The target was the bacterial ribosomal RNA small subunit methyltransferase D: MGEIRITGGEFRGRIIRFPDEISLRPLTSFIRKAVFDSIDVEGAEILDLFAGSGSFGIEALSRGAKRVVFVEKSKKLSDAILKNLHALGIKSCKVVNQDVMSFLKSRSGREKYDIVFCDPPFSMNFDKDFFPLVKNFTRKYFILRRQKGKEIGDEKMLSEFFPYYKKRIYSDSVIFFAFERE

The starting binder was a nanobody: EVQLVESGGGLVQAGDSLRLSCTASGRTSSIKTMAWFRQAPGKEREFVSVIILSVRITDYADSVRGRFSISADSAKNTVYLQMNSLKPEDTAVYYCAVSYDSLLGGYKDQGDYDHWGQGTQVTVSS

Computed backbone of the complex, before any changes:
Amino acid sequence: MGEIRITGGEFRGRIIRFPDEISLRPLTSFIRKAVFDSIDVEGAEILDLFAGSGSFGIEALSRGAKRVVFVEKSKKLSDAILKNLHALGIKSCKVVNQDVMSFLKSRSGREKYDIVFCDPPFSMNFDKDFFPLVKNFTRKYFILRRQKGKEIGDEKMLSEFFPYYKKRIYSDSVIFFAFERE
Amino acid sequence: EVQLVESGGGLVQAGDSLRLSCTASGRTSSIKTMAWFRQAPGKEREFVSVIILSVRITDYADSVRGRFSISADSAKNTVYLQMNSLKPEDTAVYYCAVSYDSLLGGYKDQGDYDHWGQGTQVTVSS
């Protein structure tokens, strides 16, 4: 069982627990705090793609996000997200136990979110349709984590659909903060 | 696609019990949330109870908490609503609803449900 401590907001200091999965690499508490210090989630509707432990979406809820939709392919991880949300008394969530590409294709044109967070397994390669699909779900910000040194192809594709972005390096992670120009 | 059939409604006296059933058929493995709503004459449809199937998390409207109990039989693709200590205020058409998503907190919103049953009448006389 893995553990993650919530770093800020209403549930600061609370522990979430999740089953170990070989591909699961949650943001460390340090990196997660740094990310949330640089974005404003108050009142936001958030899509947490490849949700994993749910740590990003749960942290966002703790910090005042209006609601989060978690998309997670693993039944064990999806169930863990549900149990953690329930134990925290969180009321504004949906957990979708589905492959992310299937989710994006089936719901394209029907849903938009202020912030889309994407933290896939570092070994995953994106389908050619991923970035144009994700753009259709994004109102304000698209946030993507990749492994440092392996992100170059992803950055090229990202820049074609999100021309306005910042890139930050945190230890072995590269985080892209892409945004829509208003 | 999913089809839902409610049963178990009827006419009873105040204080009696009834058990409603909702049986799902078709693509039932994709169902994640099952719920009961009800609609009294001249009123809006309102939430009664929900179960999130994979984790068996349940919730109830305040007006029925302690009197109603939701449960599921996965082998029969059936959800039950055990209604005890019935009151005339419980008179309504009871509807089963399902979602393909696990709804936590949003289960009171009718718009998040993918399929609805035809309803079963429950009438509680004084």
């Amino acid at each position: 069982m893995g553990e993650i401590r919530i770093t800020g907001g209403e549930f600061r200091g609370r522990i979430i627990r999740f089953p170990d999965e070989i591909s699961l690499r949650p943001l460390t508490s340090f990196i997660r705090k740094a990310v949330f210090d640089s974005i404003d989630v108050e009142g936001a509707e958030i899509l947490d793609l490849f949700a994993g432990s749910g740590s990003f979406g749960i942290e966002a809820l703790s910090r005042g996000a209006k609601r989060v939709v978690f998309v997670e392919k693993s039944k064990k991880l999806s169930d863990a997200i549900l149990k953690n949300l329930h134990a925290l008394g969180i009321k504004s969530c949906k957990v979708v136990n589905q492959d992310v590409m299937s989710f994006l294709k089936s719901r394209s044109g029907r849903e938009k979110y202020d912030i889309v967070f994407c933290d896939p397994p570092f070994s995953m390669n994106f389908d050619k349709d991923f970035f144009p699909l994700v753009k259709n779900f994004t109102r304000k910000y698209f946030i993507l984590r990749r492994q440092k040194g392996k992100e170059i192809g992803d950055e090229k594709m990202l820049s074609e659909f999100f021309p306005y972005y910042k890139k930050r390096i945190y230890s072995d992670s590269v985080i892209f903060f892409a945004f829509e120009r208003e | 696609e999913v089809q839902l059939v409610e049963s178990g409604g009827g006419l009873v006296q105040a204080g009696d019990s009834l058990r409603l059933s909702c049986t799902a058929s078709g693509r039932t493995s994709s169902i994640k949330t099952m719920a009961w709503f009800r609609q009294a004459p001249g009123k809006e449809r309102e939430f009664v109870s929900v179960i999130i199937l994979s984790v068996r998390i349940t919730d109830y409207a305040d007006s029925v908490r302690g009197r109603f109990s939701i449960s599921a039989d996965s082998a029969k693709n059936t959800v039950y609503l055990q209604m005890n200590s019935l009151k005339p205020e419980d008179t309504a058409v009871y509807y089963c609803a399902v979602s393909y998503d696990s709804l936590l907190g949003g289960y009171k919103d009718q718009g998040d449900y993918d399929h609805w049953g035809q309803g079963t009448q429950v009438t509680v006389s004084s």

Let's look at the site, numbering sequentially along each chain rather than by an antibody scheme. The binder's CDR2 rested against a target helix running through D79, L82, K83 and H86. Its CDR3 made backbone hydrogen bonds to the neighbouring target strand at C93 and V95, and salt bridges to the target's K94 and R107. These structures and outcomes were all model predictions, so experiments might tell a different story.

We began in CDR3, where mutant G106E behaved as an improved binder in the prediction. The glycine had only grazed the target's K91 and C93. Glutamate packed against C93 and formed a salt bridge with the target's R67, so a long polar side chain apparently filled an unused spot. This became the current lead.

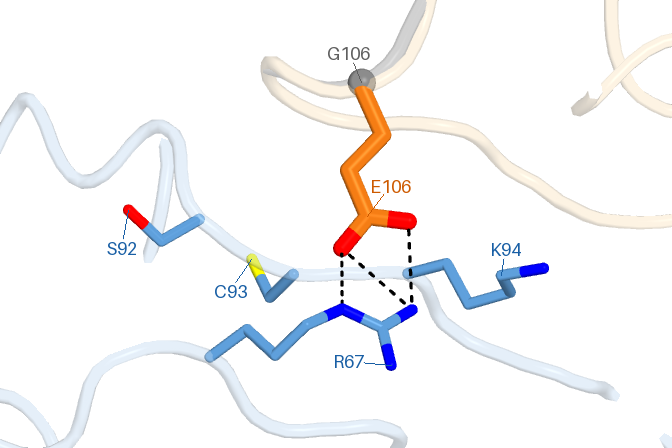
G106E beside the target's R67 and C93, with the old side chain gray, the new one orange and target residues blue. Throughout, dashed lines are the polar contacts of just the one model drawn; the text counts only contacts that most of the models share.

So, L104W versus the current lead: the mutant was predicted to bind far more weakly. This CDR3 leucine had packed against the target's L85 and C93, with a backbone hydrogen bond to C93. With tryptophan, no reliable complex emerged. Perhaps the ring was too big to fit between helix and strand.

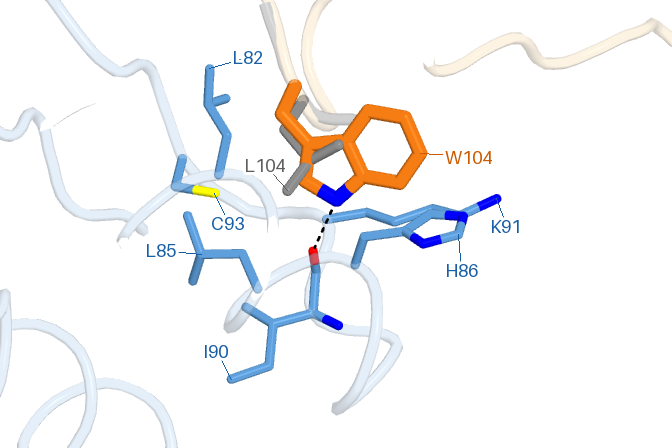
L104W with the target's L82, L85, H86 and C93.

Over in CDR2, the predicted outcome of S54F was a large loss of binding. Serine had hydrogen-bonded to the target's D79. Phenylalanine lay against D79 and K83 instead, while the binder's L104 picked up the target's L82. The extra packing seemingly could not pay for covering charged residues with a ring that offered no hydrogen bond.

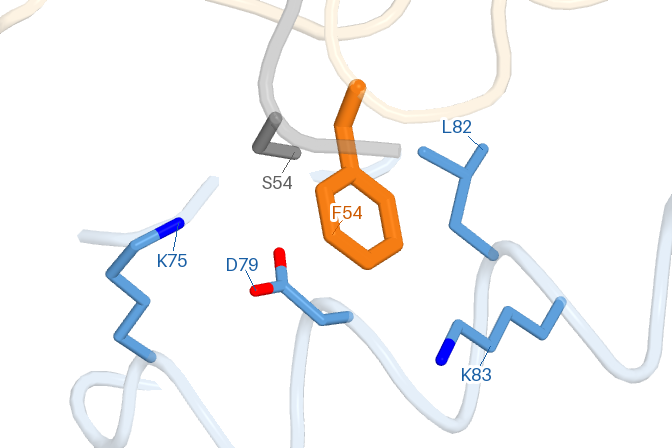
S54F with the target's K75, D79, L82 and K83.

So here was the deal with I57W, also in CDR2: it was predicted to bind much worse. Isoleucine had rested on the target's H86, and tryptophan touched both H86 and K91. The binder's L104 again gained the target's L82, but its V55 lost the target's D79, suggesting that the bulk shifted the loop.

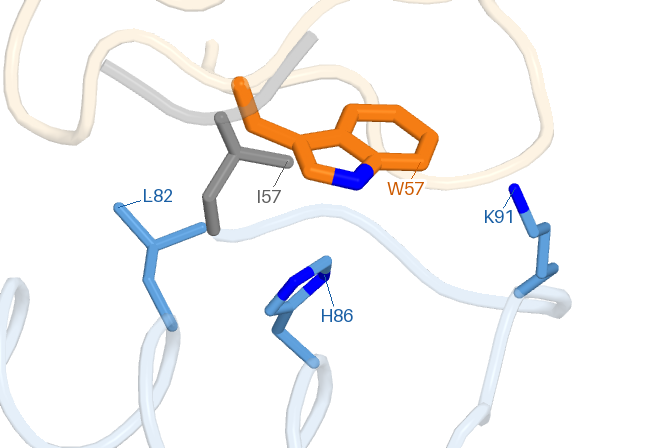
I57W with the target's L82, H86 and K91.

Predicted affinity following I57Q plus Y107Q, with the current lead as reference, was roughly maintained. Q57 still packed on the target's H86, while position 107 in CDR3 traded a faint touch on the target's K91 for faint touches on S92 and C93. The binder's I52 reached the target's L82 and its L104 gained a backbone bond to S92, but its R65 approached the like-charged target K91. These effects may have cancelled, and the pair was not kept.

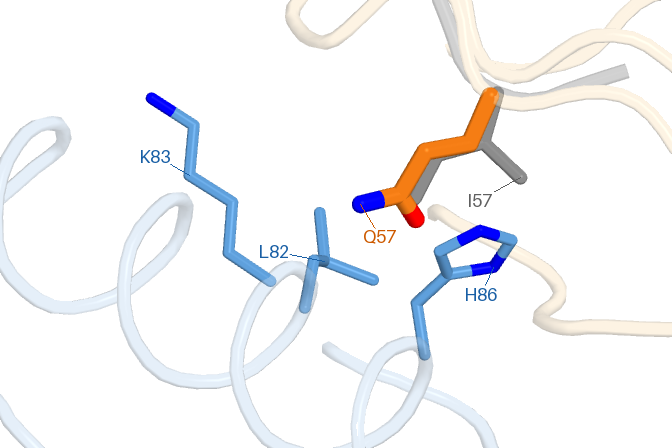
I57Q with the target's L82, K83 and H86.

Back in CDR3, mutant E106L behaved as a compromised binder in the prediction. Leucine packed along the target's S92, C93 and K94 but gave up glutamate's salt bridge to R67. A purely hydrophobic side chain seemed a poorer match for this polar patch.

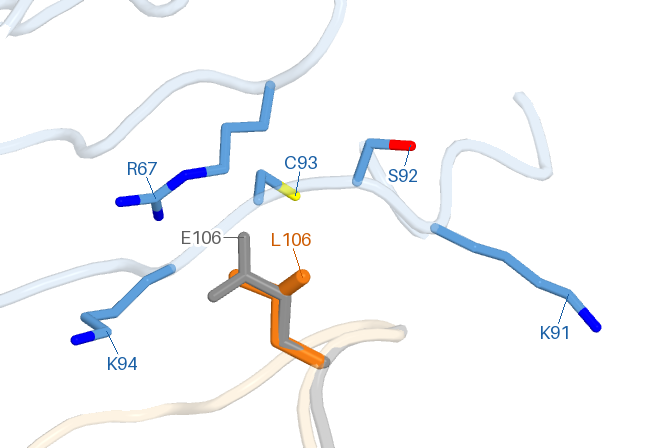
E106L with the target's R67, S92, C93 and K94.

D101H versus the current lead: the mutant was predicted to bind far more weakly. This CDR3 aspartate had packed on the target's K94 and V96 and formed salt bridges with K94 and R107. Histidine gave no dependable binding arrangement, plausibly because a mostly neutral ring could not replace a negative charge between basic residues.

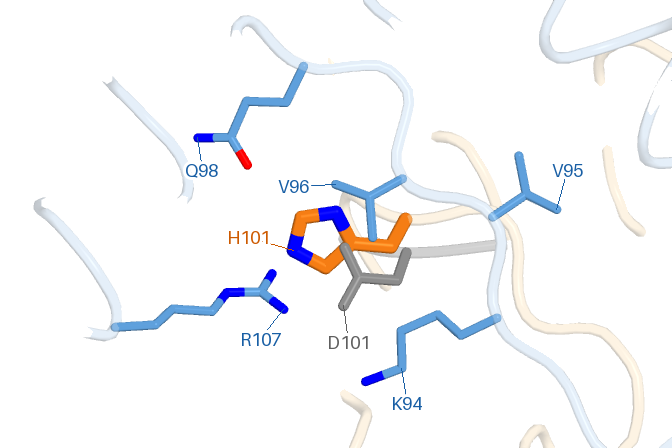
D101H with the target's K94, V96 and R107.

The predicted outcome of D101G together with E106W was a large loss of binding. The pair removed the acids that had engaged the target's K94, R107 and R67, and the complex could not be placed with confidence. Since both changed at once, we could not divide the blame.

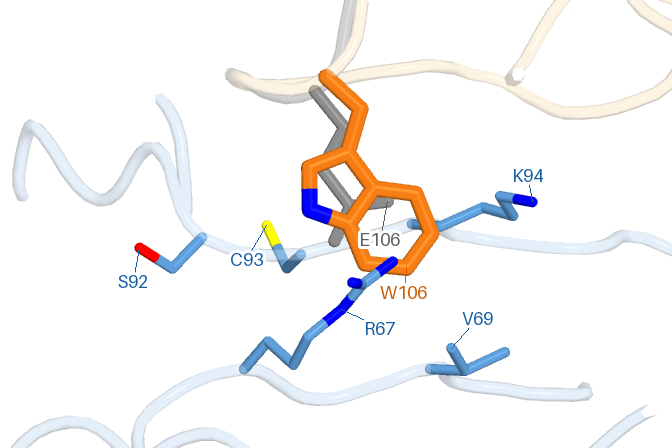
E106W with the target's R67, S92, C93 and K94.

Here was the deal with D101S: it was expected to bind much worse. Serine still touched the target's K94, but both the salt bridges and the packing on V96 disappeared. Being small and polar was apparently not enough here, which pointed to the charge.

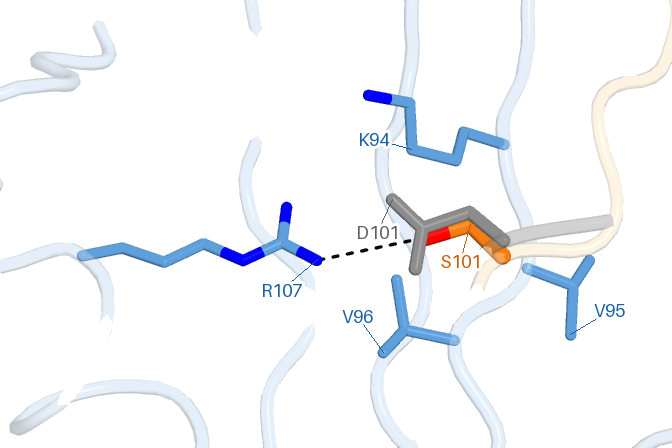
D101S with the target's K94, V96 and R107.

One residue along, predicted affinity following S102F fell sharply against the current lead. Serine had nestled against the target's L82 while its backbone hydrogen-bonded to V95. Phenylalanine left no convincing complex. With the backbone held so close to the target strand, there was probably no room for a ring.

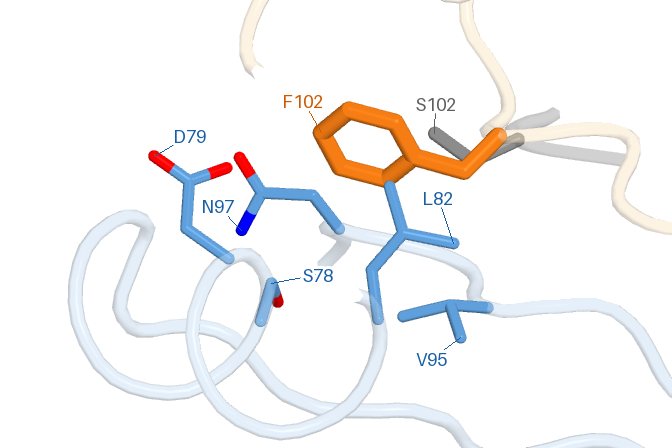
S102F with the target's D79, L82 and V95.

The double mutant S54A plus S102V behaved as a severely compromised binder in the prediction, and no trustworthy complex was found. Alanine removed the hydroxyl that had bonded to the target's D79, while valine put a branched side chain where serine had met the target's L82 and V95. Either mutation, or both, could have been responsible.

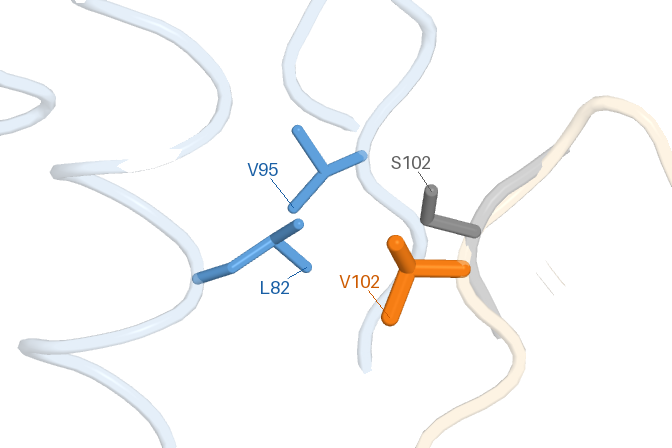
S102V with the target's L82 and V95.

So, E106Q versus the current lead: they were predicted to bind about the same. Glutamine lost the salt bridge to the target's R67, but packed on S92 and C93 and hydrogen-bonded to the C93 backbone. Set beside glycine and leucine, this suggested that a polar contact mattered more than charge itself. We kept the glutamate.

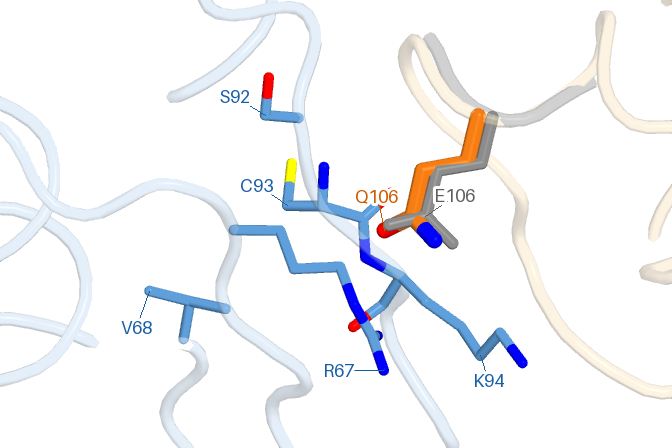
E106Q with the target's R67, S92 and C93.

The predicted outcome of Y107E with D114E, both in CDR3, was a gain in binding. The tyrosine had only brushed the target's K91, and neither E107 nor either residue at 114 held a steady contact. Elsewhere, the binder's I52 gained the target's L82, while its D101 lost the salt bridge to K94. Those contacts did not really explain the gain, and neither mutation was tested alone. The pair joined G106E in the current lead.

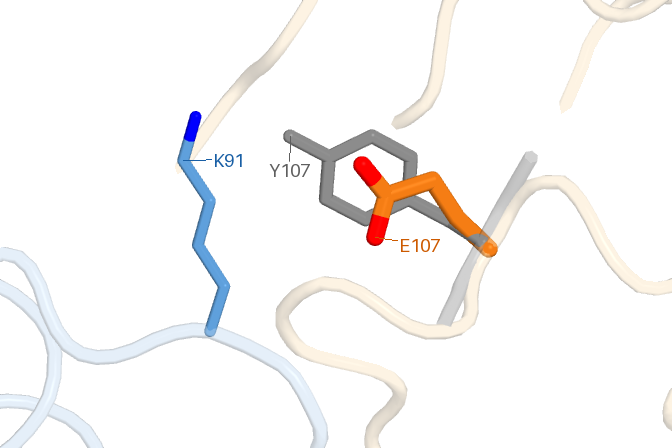
Y107E with the target's K91.

Here was the deal with Q110E: it was predicted to bind about the same. This CDR3 position made no lasting contact with the target as either glutamine or glutamate, so the added charge presumably had no partner. The current lead stayed as it was.

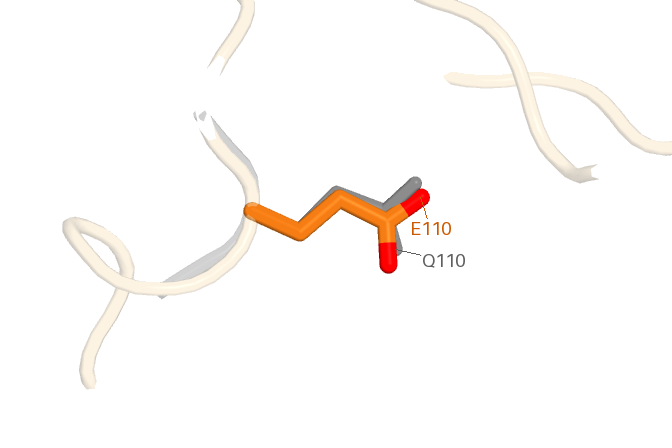
Q110E, with no target residue close enough to be drawn.

Predicted affinity following D101R, with the current lead as reference, dropped steeply. Aspartate had been packing on the target's K94 and V96 and pairing with R107, whereas arginine yielded no reliable complex. A long positive side chain would likely be repelled there, and the result fitted the other substitutions that had removed this acid.

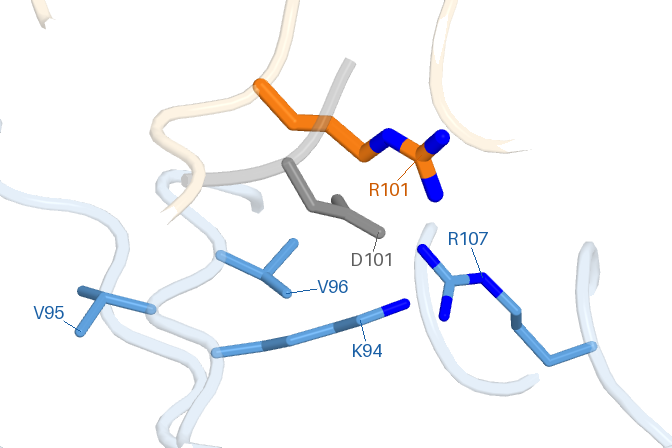
D101R with the target's K94, V96 and R107.

Mutant D112Q behaved as an improved binder in the prediction. This CDR3 residue exchanged its salt bridge with the target's K94 for a hydrogen bond, and the binder's D101 recovered its own salt bridge to that lysine. One reading is that the two acids had been competing for K94, and glutamine eased that competition. The mutation was carried forward.

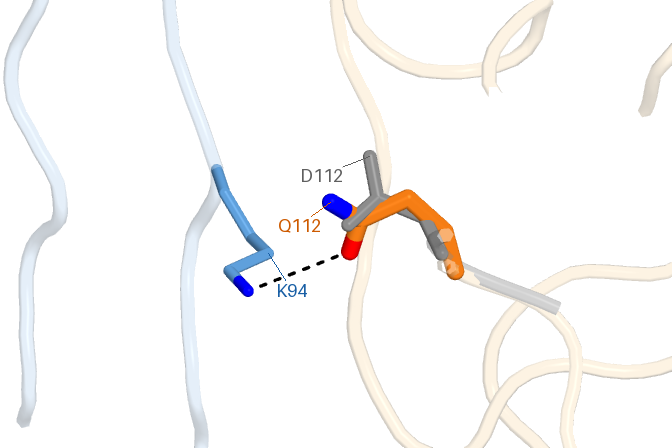
D112Q with the target's K94.

That left the best design overall, carrying G106E, Y107E, D112Q and D114E: EVQLVESGGGLVQAGDSLRLSCTASGRTSSIKTMAWFRQAPGKEREFVSVIILSVRITDYADSVRGRFSISADSAKNTVYLQMNSLKPEDTAVYYCAVSYDSLLGEEKDQGQYEHWGQGTQVTVSS

It was predicted to bind far better than the starting nanobody, with a confidently modelled interface. Its CDR2 also formed a salt bridge from D59 to the target's K91, although D59 itself was never mutated.

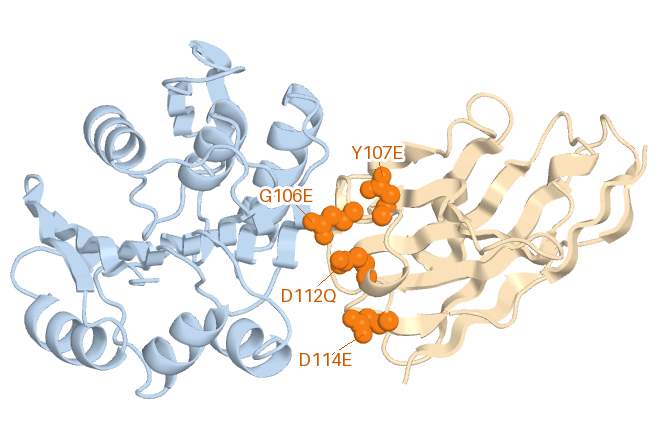
The whole final complex, with the target pale blue, the binder pale orange and the side chains that differ from the start as orange spheres.

So what did this target want? The predictions favored a CDR3 lying along the target strand from S92 to V95, held by backbone bonds from binder positions 102 and 104. They favored aspartate at 101, facing the target's K94 and R107, a small serine at 102, and leucine at 104 against the target's L85. At 106 they preferred a long polar side chain, glutamate or glutamine, and at 112 a neutral hydrogen-bonding partner for the target's K94. Glutamates at 107 and 114 were favored only as a pair, for unclear reasons.

In CDR2, the predictions favored keeping serine at 54 for the target's D79, with modest side chains at 55 and 57 against the helix. What they argued against was losing the acid at 101, putting a hydrophobic side chain at 106, or forcing a large aromatic ring into 54, 57, 102 or 104.